Student: What surface does this 65-residue minibinder cover on its target, a WYL domain-containing protein?

Target: MALMEDERLILRWLSQYGPLRWPQIRGLLHYRPQRSVNRLVQNMKHARRIATIEDGEYLAIDQYCEPKQRMITAVWVLLQFIEQINPEAHWQADAPAQVSFLKDKTAYEIVVLYEDEDHLVRLLQPQEDTKYILVVPNMEFANKLILPDAPCLFATVDQTECEAPKITFYSS

Starting binder: MNGVLSARELDRFVNDDDDSEEEDELYAELLEAVARMSDAGDMKAAWQVFLVRRREARRERARRQ

The two are predicted to dock like this:
Amino acid sequence: MALMEDERLILRWLSQYGPLRWPQIRGLLHYRPQRSVNRLVQNMKHARRIATIEDGEYLAIDQYCEPKQRMITAVWVLLQFIEQINPEAHWQADAPAQVSFLKDKTAYEIVVLYEDEDHLVRLLQPQEDTKYILVVPNMEFANKLILPDAPCLFATVDQTECEAPKITFYSS
Amino acid sequence: MNGVLSARELDRFVNDDDDSEEEDELYAELLEAVARMSDAGDMKAAWQVFLVRRREARRERARRQ
């Protein structure tokens, strides 16, 4: 029963977010013992319910999926909050955002911006009780943004030699 | 102006609340519905229903003033 529900969650997340790295799947199921998650993932791979791609770098719904780096970055940011929320209370956001999650009575939208994408912020349509986490390439870029009419934070994601990137949050 | 947020400052951002017993009850109903879901897609729909009901509650409170 519980194992079947976890498998269904993994399939949903891989379908919505696209290919994810193992540490991300592990983090999304943080409330399960690591050995149980490892066993489940290995069983799903053996049964061909999921695939690995790029020489084992990603888990995916099938071998034809391509990793979405913007979404992968957004999921790393989601993982900073995952232990504070209902573990199922997140989903793929409407463009230009990548991930929505709920904490208490507030929705948070994670928006990943690359250089020269400052214009995407103007496409955001804030709803009541929505806050934004704007992932930016650097704070010089962030300081030039015209922000939506909603509370915002900035984040930078520093991909080092570690499996999980270092994420730093800044006030707006 | 754009200083690195401490853990306390980040916590304040994600714990900023609007106090309303009625809205707390609506949110608790959302959580109960989510706990019984077999499909993660329904979570987004449940949230949309909550937003509609919250807007209605806020309109009713405004009308009493």

Tutor: The binder's opening loop and first helix cover a largely hydrophobic patch that includes target Phe81, Leu153 and Phe169. Its second and third helices lie over target Trp91, Leu102 and loops carrying Lys105, Glu128 and Asp129. These structures are predictions, and every verdict on binding is computed from them, not measured.

Student: Does F13L/A40R raise, lower or preserve binding?

Tutor: It lowers predicted binding, so the starting design remains the current lead. In the first helix, binder Phe13 rests against target Tyr108, Lys131, Pro151, Cys152 and Leu153. The smaller leucine reaches only Leu153, suggesting an underfilled site. Binder position 40, in the third helix, just grazes target Arg12 either way, though its effect isn't isolated.

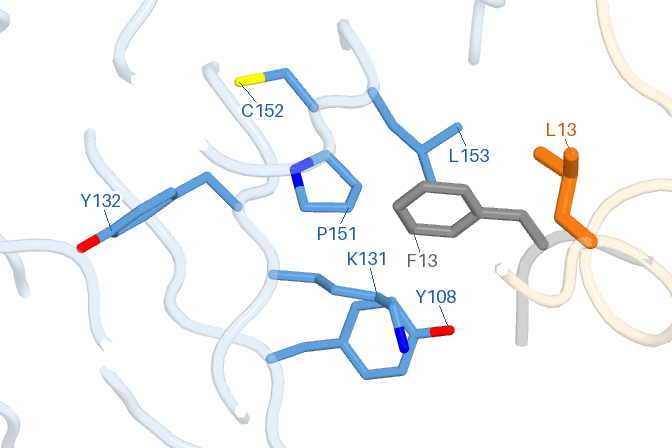
F13L is shown near target Tyr108, Lys131 and Leu153, with the old side chain gray, the new one orange and target residues blue. Throughout, dashed lines are the polar contacts of just the one model drawn; the text counts only contacts that most of the models share.

Student: Would you estimate that D16P/R58E improves, impairs or maintains binding?

Tutor: It likely impairs it, by the prediction, and is dropped. Binder loop residue Asp16 forms a salt bridge with target Lys131, which proline cannot. In the third helix, binder Arg58 pairs with target Glu128 and Asp129, whereas glutamate puts a like charge beside Glu128. Either change could hurt.

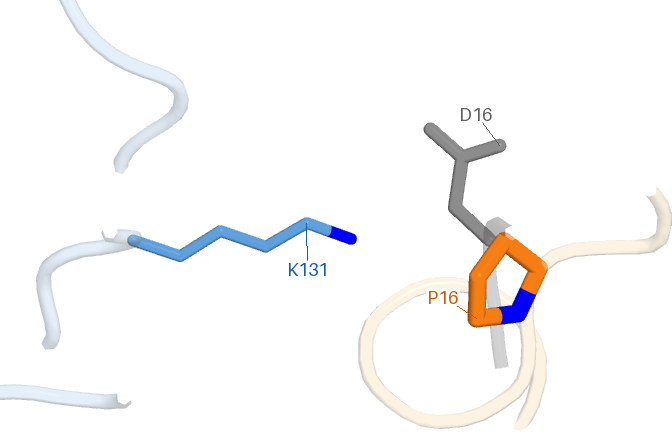
D16P is shown beside target Lys131.

Student: Does the S38T/W47K mutant show enhanced affinity over the current lead?

Tutor: Yes, predicted affinity is greatly enhanced, and it becomes the lead. Binder Ser38, in a loop, only brushes target Arg8, while Thr38 hydrogen-bonds through its backbone to target Gln16. In the third helix, binder Trp47 spreads across target Trp91, Leu102 and Lys105 through Ala107. Lysine keeps Trp91 and Ala107 and adds a salt bridge to target Glu109. The new polar contacts may help, but neither change can take sole credit.

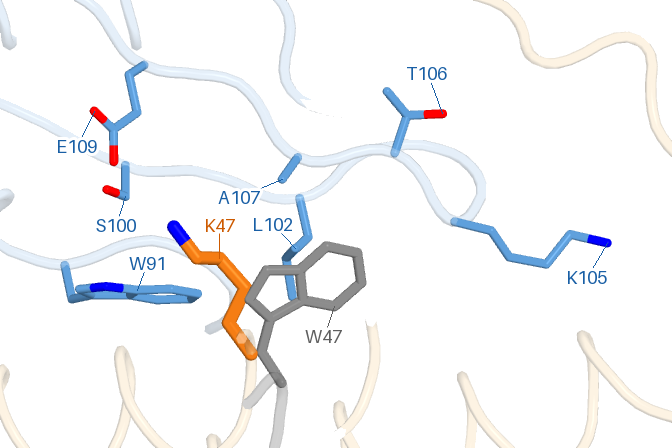
W47K is shown among target Trp91, Leu102, Ala107 and Glu109.

Student: Tighter or looser binding after F13W?

Tutor: Tighter, as modelled, so it is carried forward. Binder Trp13 keeps phenylalanine's contacts with target Lys131 and Pro151 through Leu153, and also reaches target Tyr108 and Ile133. Together with the leucine mutant, this suggests the site rewards a broad aromatic surface.

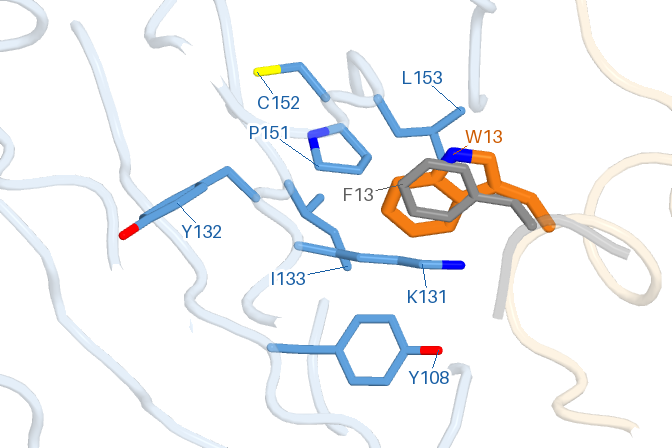
F13W is shown against target Tyr108, Lys131, Ile133 and Leu153.

Student: What's your best estimate of whether R36Q/K47W strengthens, weakens or preserves binding?

Tutor: Preserves it, by the computed estimate, so the lead keeps Arg36 and Lys47. Binder position 36, in the second helix, hardly meets target Arg8 in either form. Binder Trp47 gives up the bridge to target Glu109 but regains target Lys105 and Thr106. Packing may substitute for charge pairing, which cautions against crediting the earlier jump to lysine alone.

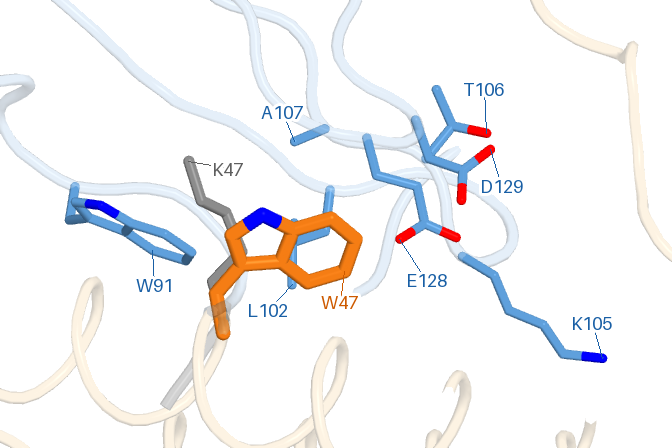
K47W is shown with target Trp91, Leu102, Lys105, Thr106 and Ala107.

Student: Does the L31I mutant outperform the current lead?

Tutor: No, they are predicted to perform alike, and leucine stays. Both isomers touch target Asn86 from the binder's second helix, so moving the branch point seems to matter little.

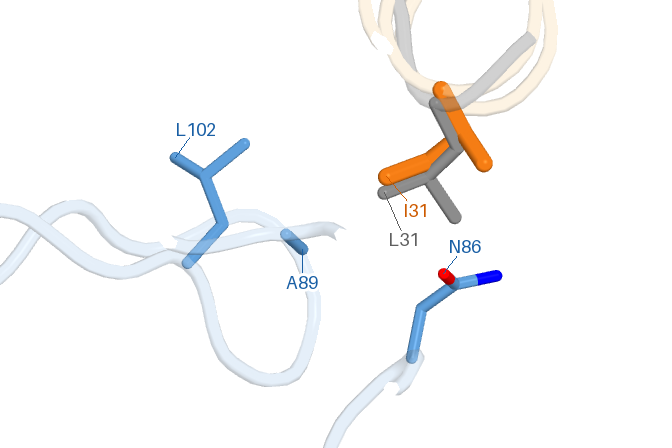
L31I is shown near target Asn86, Ala89 and Leu102.

Student: Is binding raised, lowered or preserved by V34T?

Tutor: Lowered, in the prediction, so valine stays. Binder Val34, in the second helix, leans on target Trp91. Threonine keeps the backbone hydrogen bond to target Arg12 but loses Trp91, and binder Ala35 loses its backbone bond to target Arg8. The shapes are similar, so a hydroxyl probably suits this aromatic neighbour less than a methyl does.

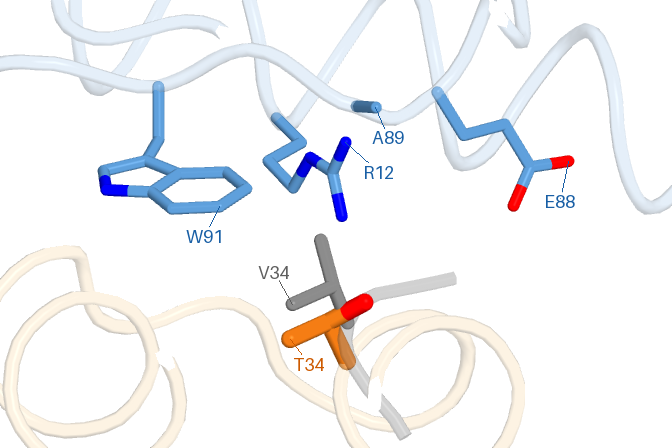
V34T is shown near target Arg12, Glu88, Ala89 and Trp91.

Student: Should D24Y/L31E improve, impair or maintain binding?

Tutor: It is expected to impair it severely, and is not kept. In the second helix, binder Tyr24 still touches target Lys105 but lacks aspartate's salt bridge. Binder Glu31 meets target Asn86 as leucine does, but brings charge to a formerly nonpolar spot. Binder Lys47 also slips off target Leu102. Both changes plausibly contribute.

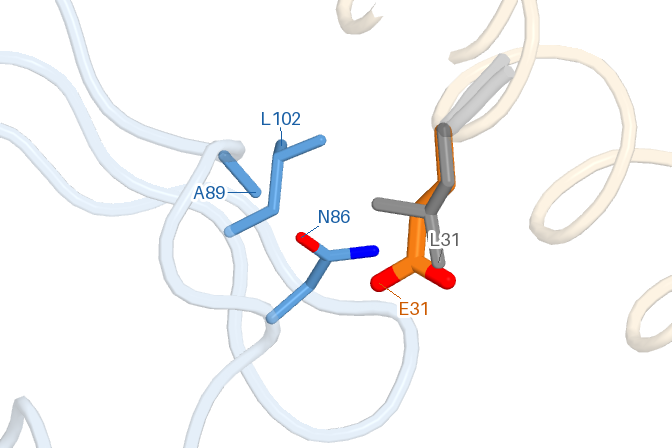
L31E is shown near target Asn86, Ala89 and Leu102.

Student: Does V14T/Y27F enhance affinity over the current lead?

Tutor: Yes, computed affinity is enhanced, and both changes join the lead. In the first helix, binder Thr14 retains valine's contacts with target Phe81, Lys103 and Tyr108, and its hydroxyl adds a hydrogen bond to Lys103. In the second, binder Phe27 stays against target Leu102 and Lys105 but loses tyrosine's bond to the backbone of target Asp104. Binder Asp16 now bonds to Asp104 through its own backbone. The new bonds may explain the gain, though neither change is tested alone.

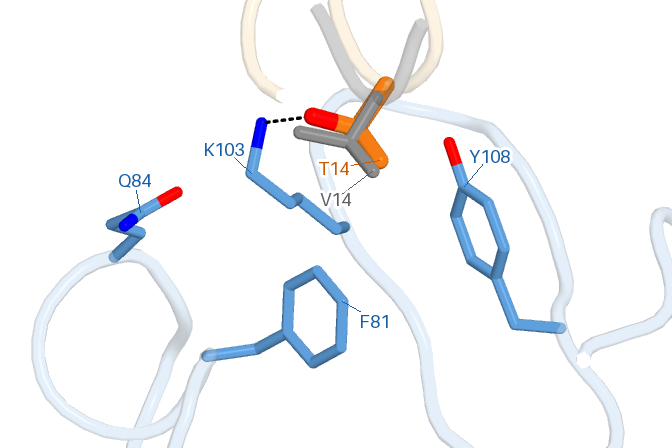
V14T is shown with target Phe81, Gln84, Lys103 and Tyr108.

Student: Is binding tighter or looser after V4P/T38G?

Tutor: Neither, really, as modelled, so the lead stands. In the opening loop, binder Pro4 covers target Thr168 and Tyr170 as valine does. Binder Gly38 keeps the backbone bond to target Gln16, which needs no side chain. Binder Gly3 loses its hydrogen bonding to target Ser171, at no evident net cost.

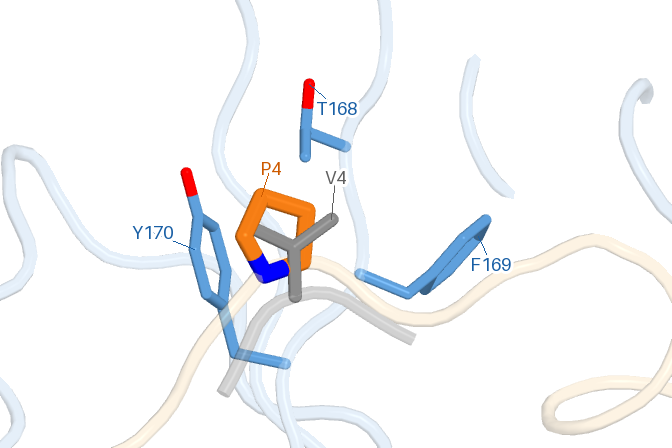
V4P is shown beside target Thr168, Phe169 and Tyr170.

Student: By your best estimate, does A40L/K47E strengthen, weaken or preserve binding?

Tutor: Weakens it, by this prediction, and it is set aside. Binder Glu47 hydrogen-bonds to target Trp91 but loses target Ala107 and the bridge to Glu109. Tryptophan does without that bridge too, so placing an acid near another acid may be the greater problem. Binder Leu40 may contribute as well: it reaches target Gln16, while binder Thr38 loses its bond there.

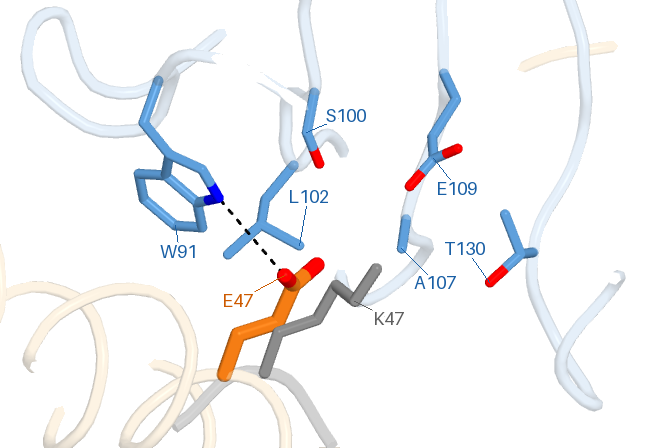
K47E is shown among target Trp91, Leu102, Ala107 and Glu109.

Student: Does the L5Q/K44R mutant outperform the current lead?

Tutor: No, it is predicted to underperform, and is dropped. Binder Leu5 nestles against target Leu153 and Phe169 through Ser171, pairing its backbone with Phe169. Polar glutamine finds no lasting contact, and binder Asn2 also lets go. In the third helix, binder Arg44 keeps lysine's bridge to target Asp94 and adds a bond to the backbone of target Gln92. The loosened opening loop therefore seems the likelier cause.

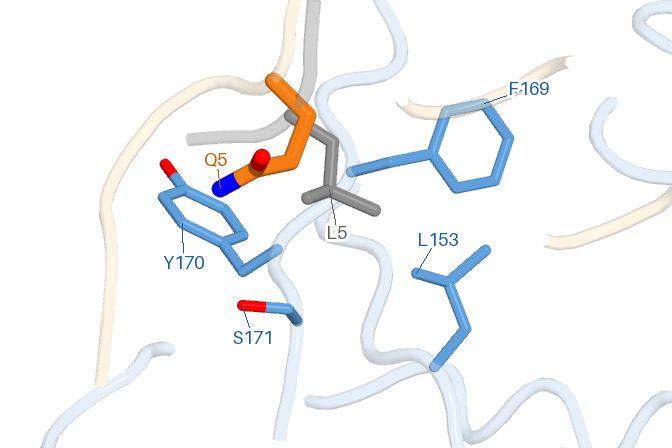
L5Q is shown with target Leu153, Phe169, Tyr170 and Ser171.

Student: Does A35S raise, lower or preserve binding?

Tutor: It preserves predicted binding, and alanine stays. Binder Ser35, in the second helix, keeps the backbone bond to target Arg8 but loses touch with target Glu88, apparently a minor contact.

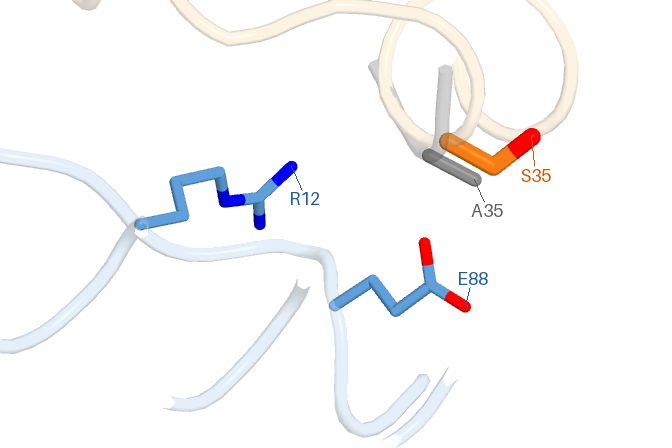
A35S is shown near target Arg12 and Glu88.

Student: Would you expect E23M/F50Y to improve, impair or maintain binding?

Tutor: It likely maintains it, as computed, so neither change is kept. Binder position 23, in the second helix, only skims target Lys105 either way. In the third, binder Tyr50 keeps the ring contact with Lys105 and bonds to its backbone. Losses elsewhere, including binder Arg55's bridge to target Asp129, may offset that.

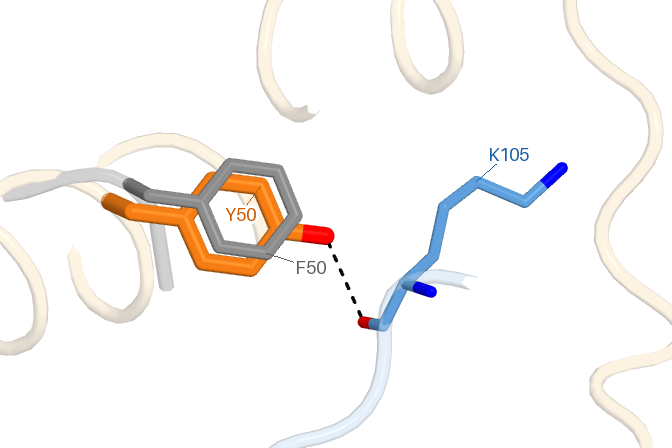
F50Y is shown beside target Lys105.

Student: Does L30I/A35L show enhanced affinity over the current lead?

Tutor: No, predicted affinity is sharply diminished, and the lead holds. Binder Leu30, in the second helix, touches target Leu102. Isoleucine doesn't, and binder Phe27 loses Leu102 too. Binder Leu35 reaches target Glu88 and Ala89 but forfeits the backbone bond to target Arg8. The altered branching, the added bulk or both may unseat this helix.

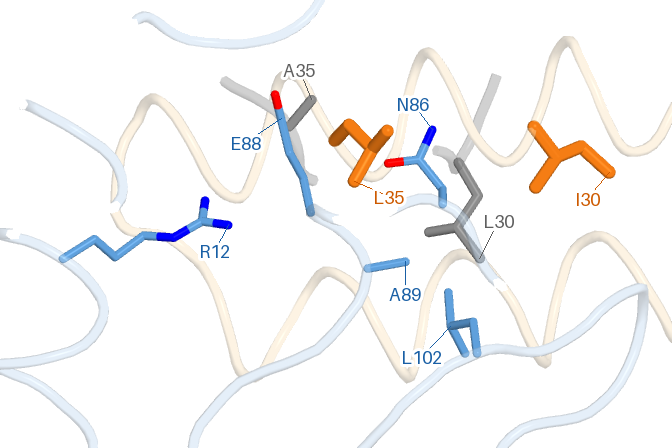
A35L and L30I are shown with target Arg12, Glu88, Ala89 and Leu102.

Student: Tighter or looser with T38P?

Tutor: Neither, in the prediction, so threonine stays. Binder Pro38 keeps the backbone bond to target Gln16, as glycine does, suggesting that loop placement matters more than the side chain. Binder Val34 loses target Trp91 without a clear penalty, so that lost contact alone doesn't explain the V34T result.

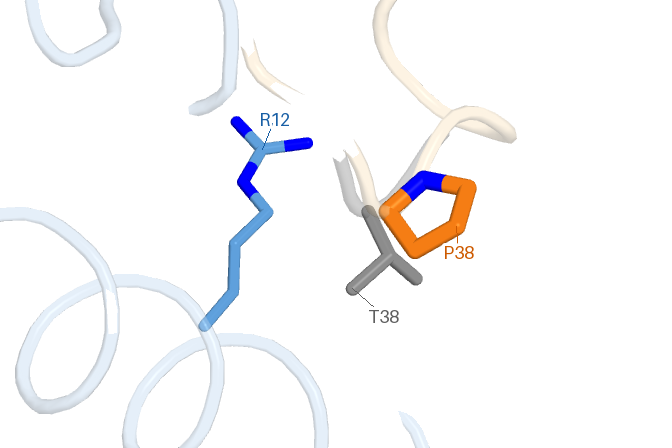
T38P is shown near target Arg12.

Student: Which design comes out best overall?

Tutor: The one carrying F13W/V14T/Y27F/S38T/W47K. It is predicted to bind far better than the start, with a confidently modelled interface.

Final binder: MNGVLSARELDRWTNDDDDSEEEDELFAELLEAVARMTDAGDMKAAKQVFLVRRREARRERARRQ

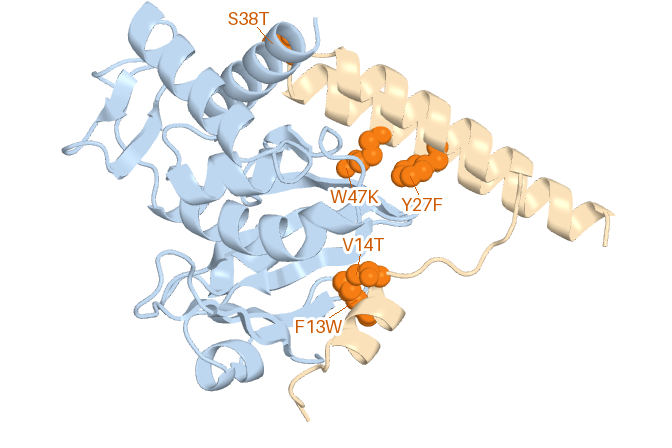
The final complex is shown with the target pale blue, the binder pale orange and side chains that differ from the start as orange spheres.

Student: What does this target want from a binder?

Tutor: On the hydrophobic patch, the predictions favor leucine at binder position 5 and a large aromatic at 13, with tryptophan the best tried. Threonine at 14, bonding to target Lys103, does well in combination with phenylalanine at 27.

Along the binder's second helix, they favor aspartate at 24 facing target Lys105, leucine at 30 against target Leu102, nonpolar side chains at 31 and 34, and a small one at 35. Binder position 38 accepts threonine, glycine or proline, each offering its backbone to target Gln16. Binder position 47 suits lysine or tryptophan against target Trp91, and arginine at 58 complements the target's acidic loop.

They disfavor shrinking binder position 13, making 5 or 34 polar, removing the acids at 16 or 24, introducing acids at 31, 47 or 58, and combining isoleucine at 30 with leucine at 35. Most of these warnings come from paired changes, so blaming any one position remains an inference.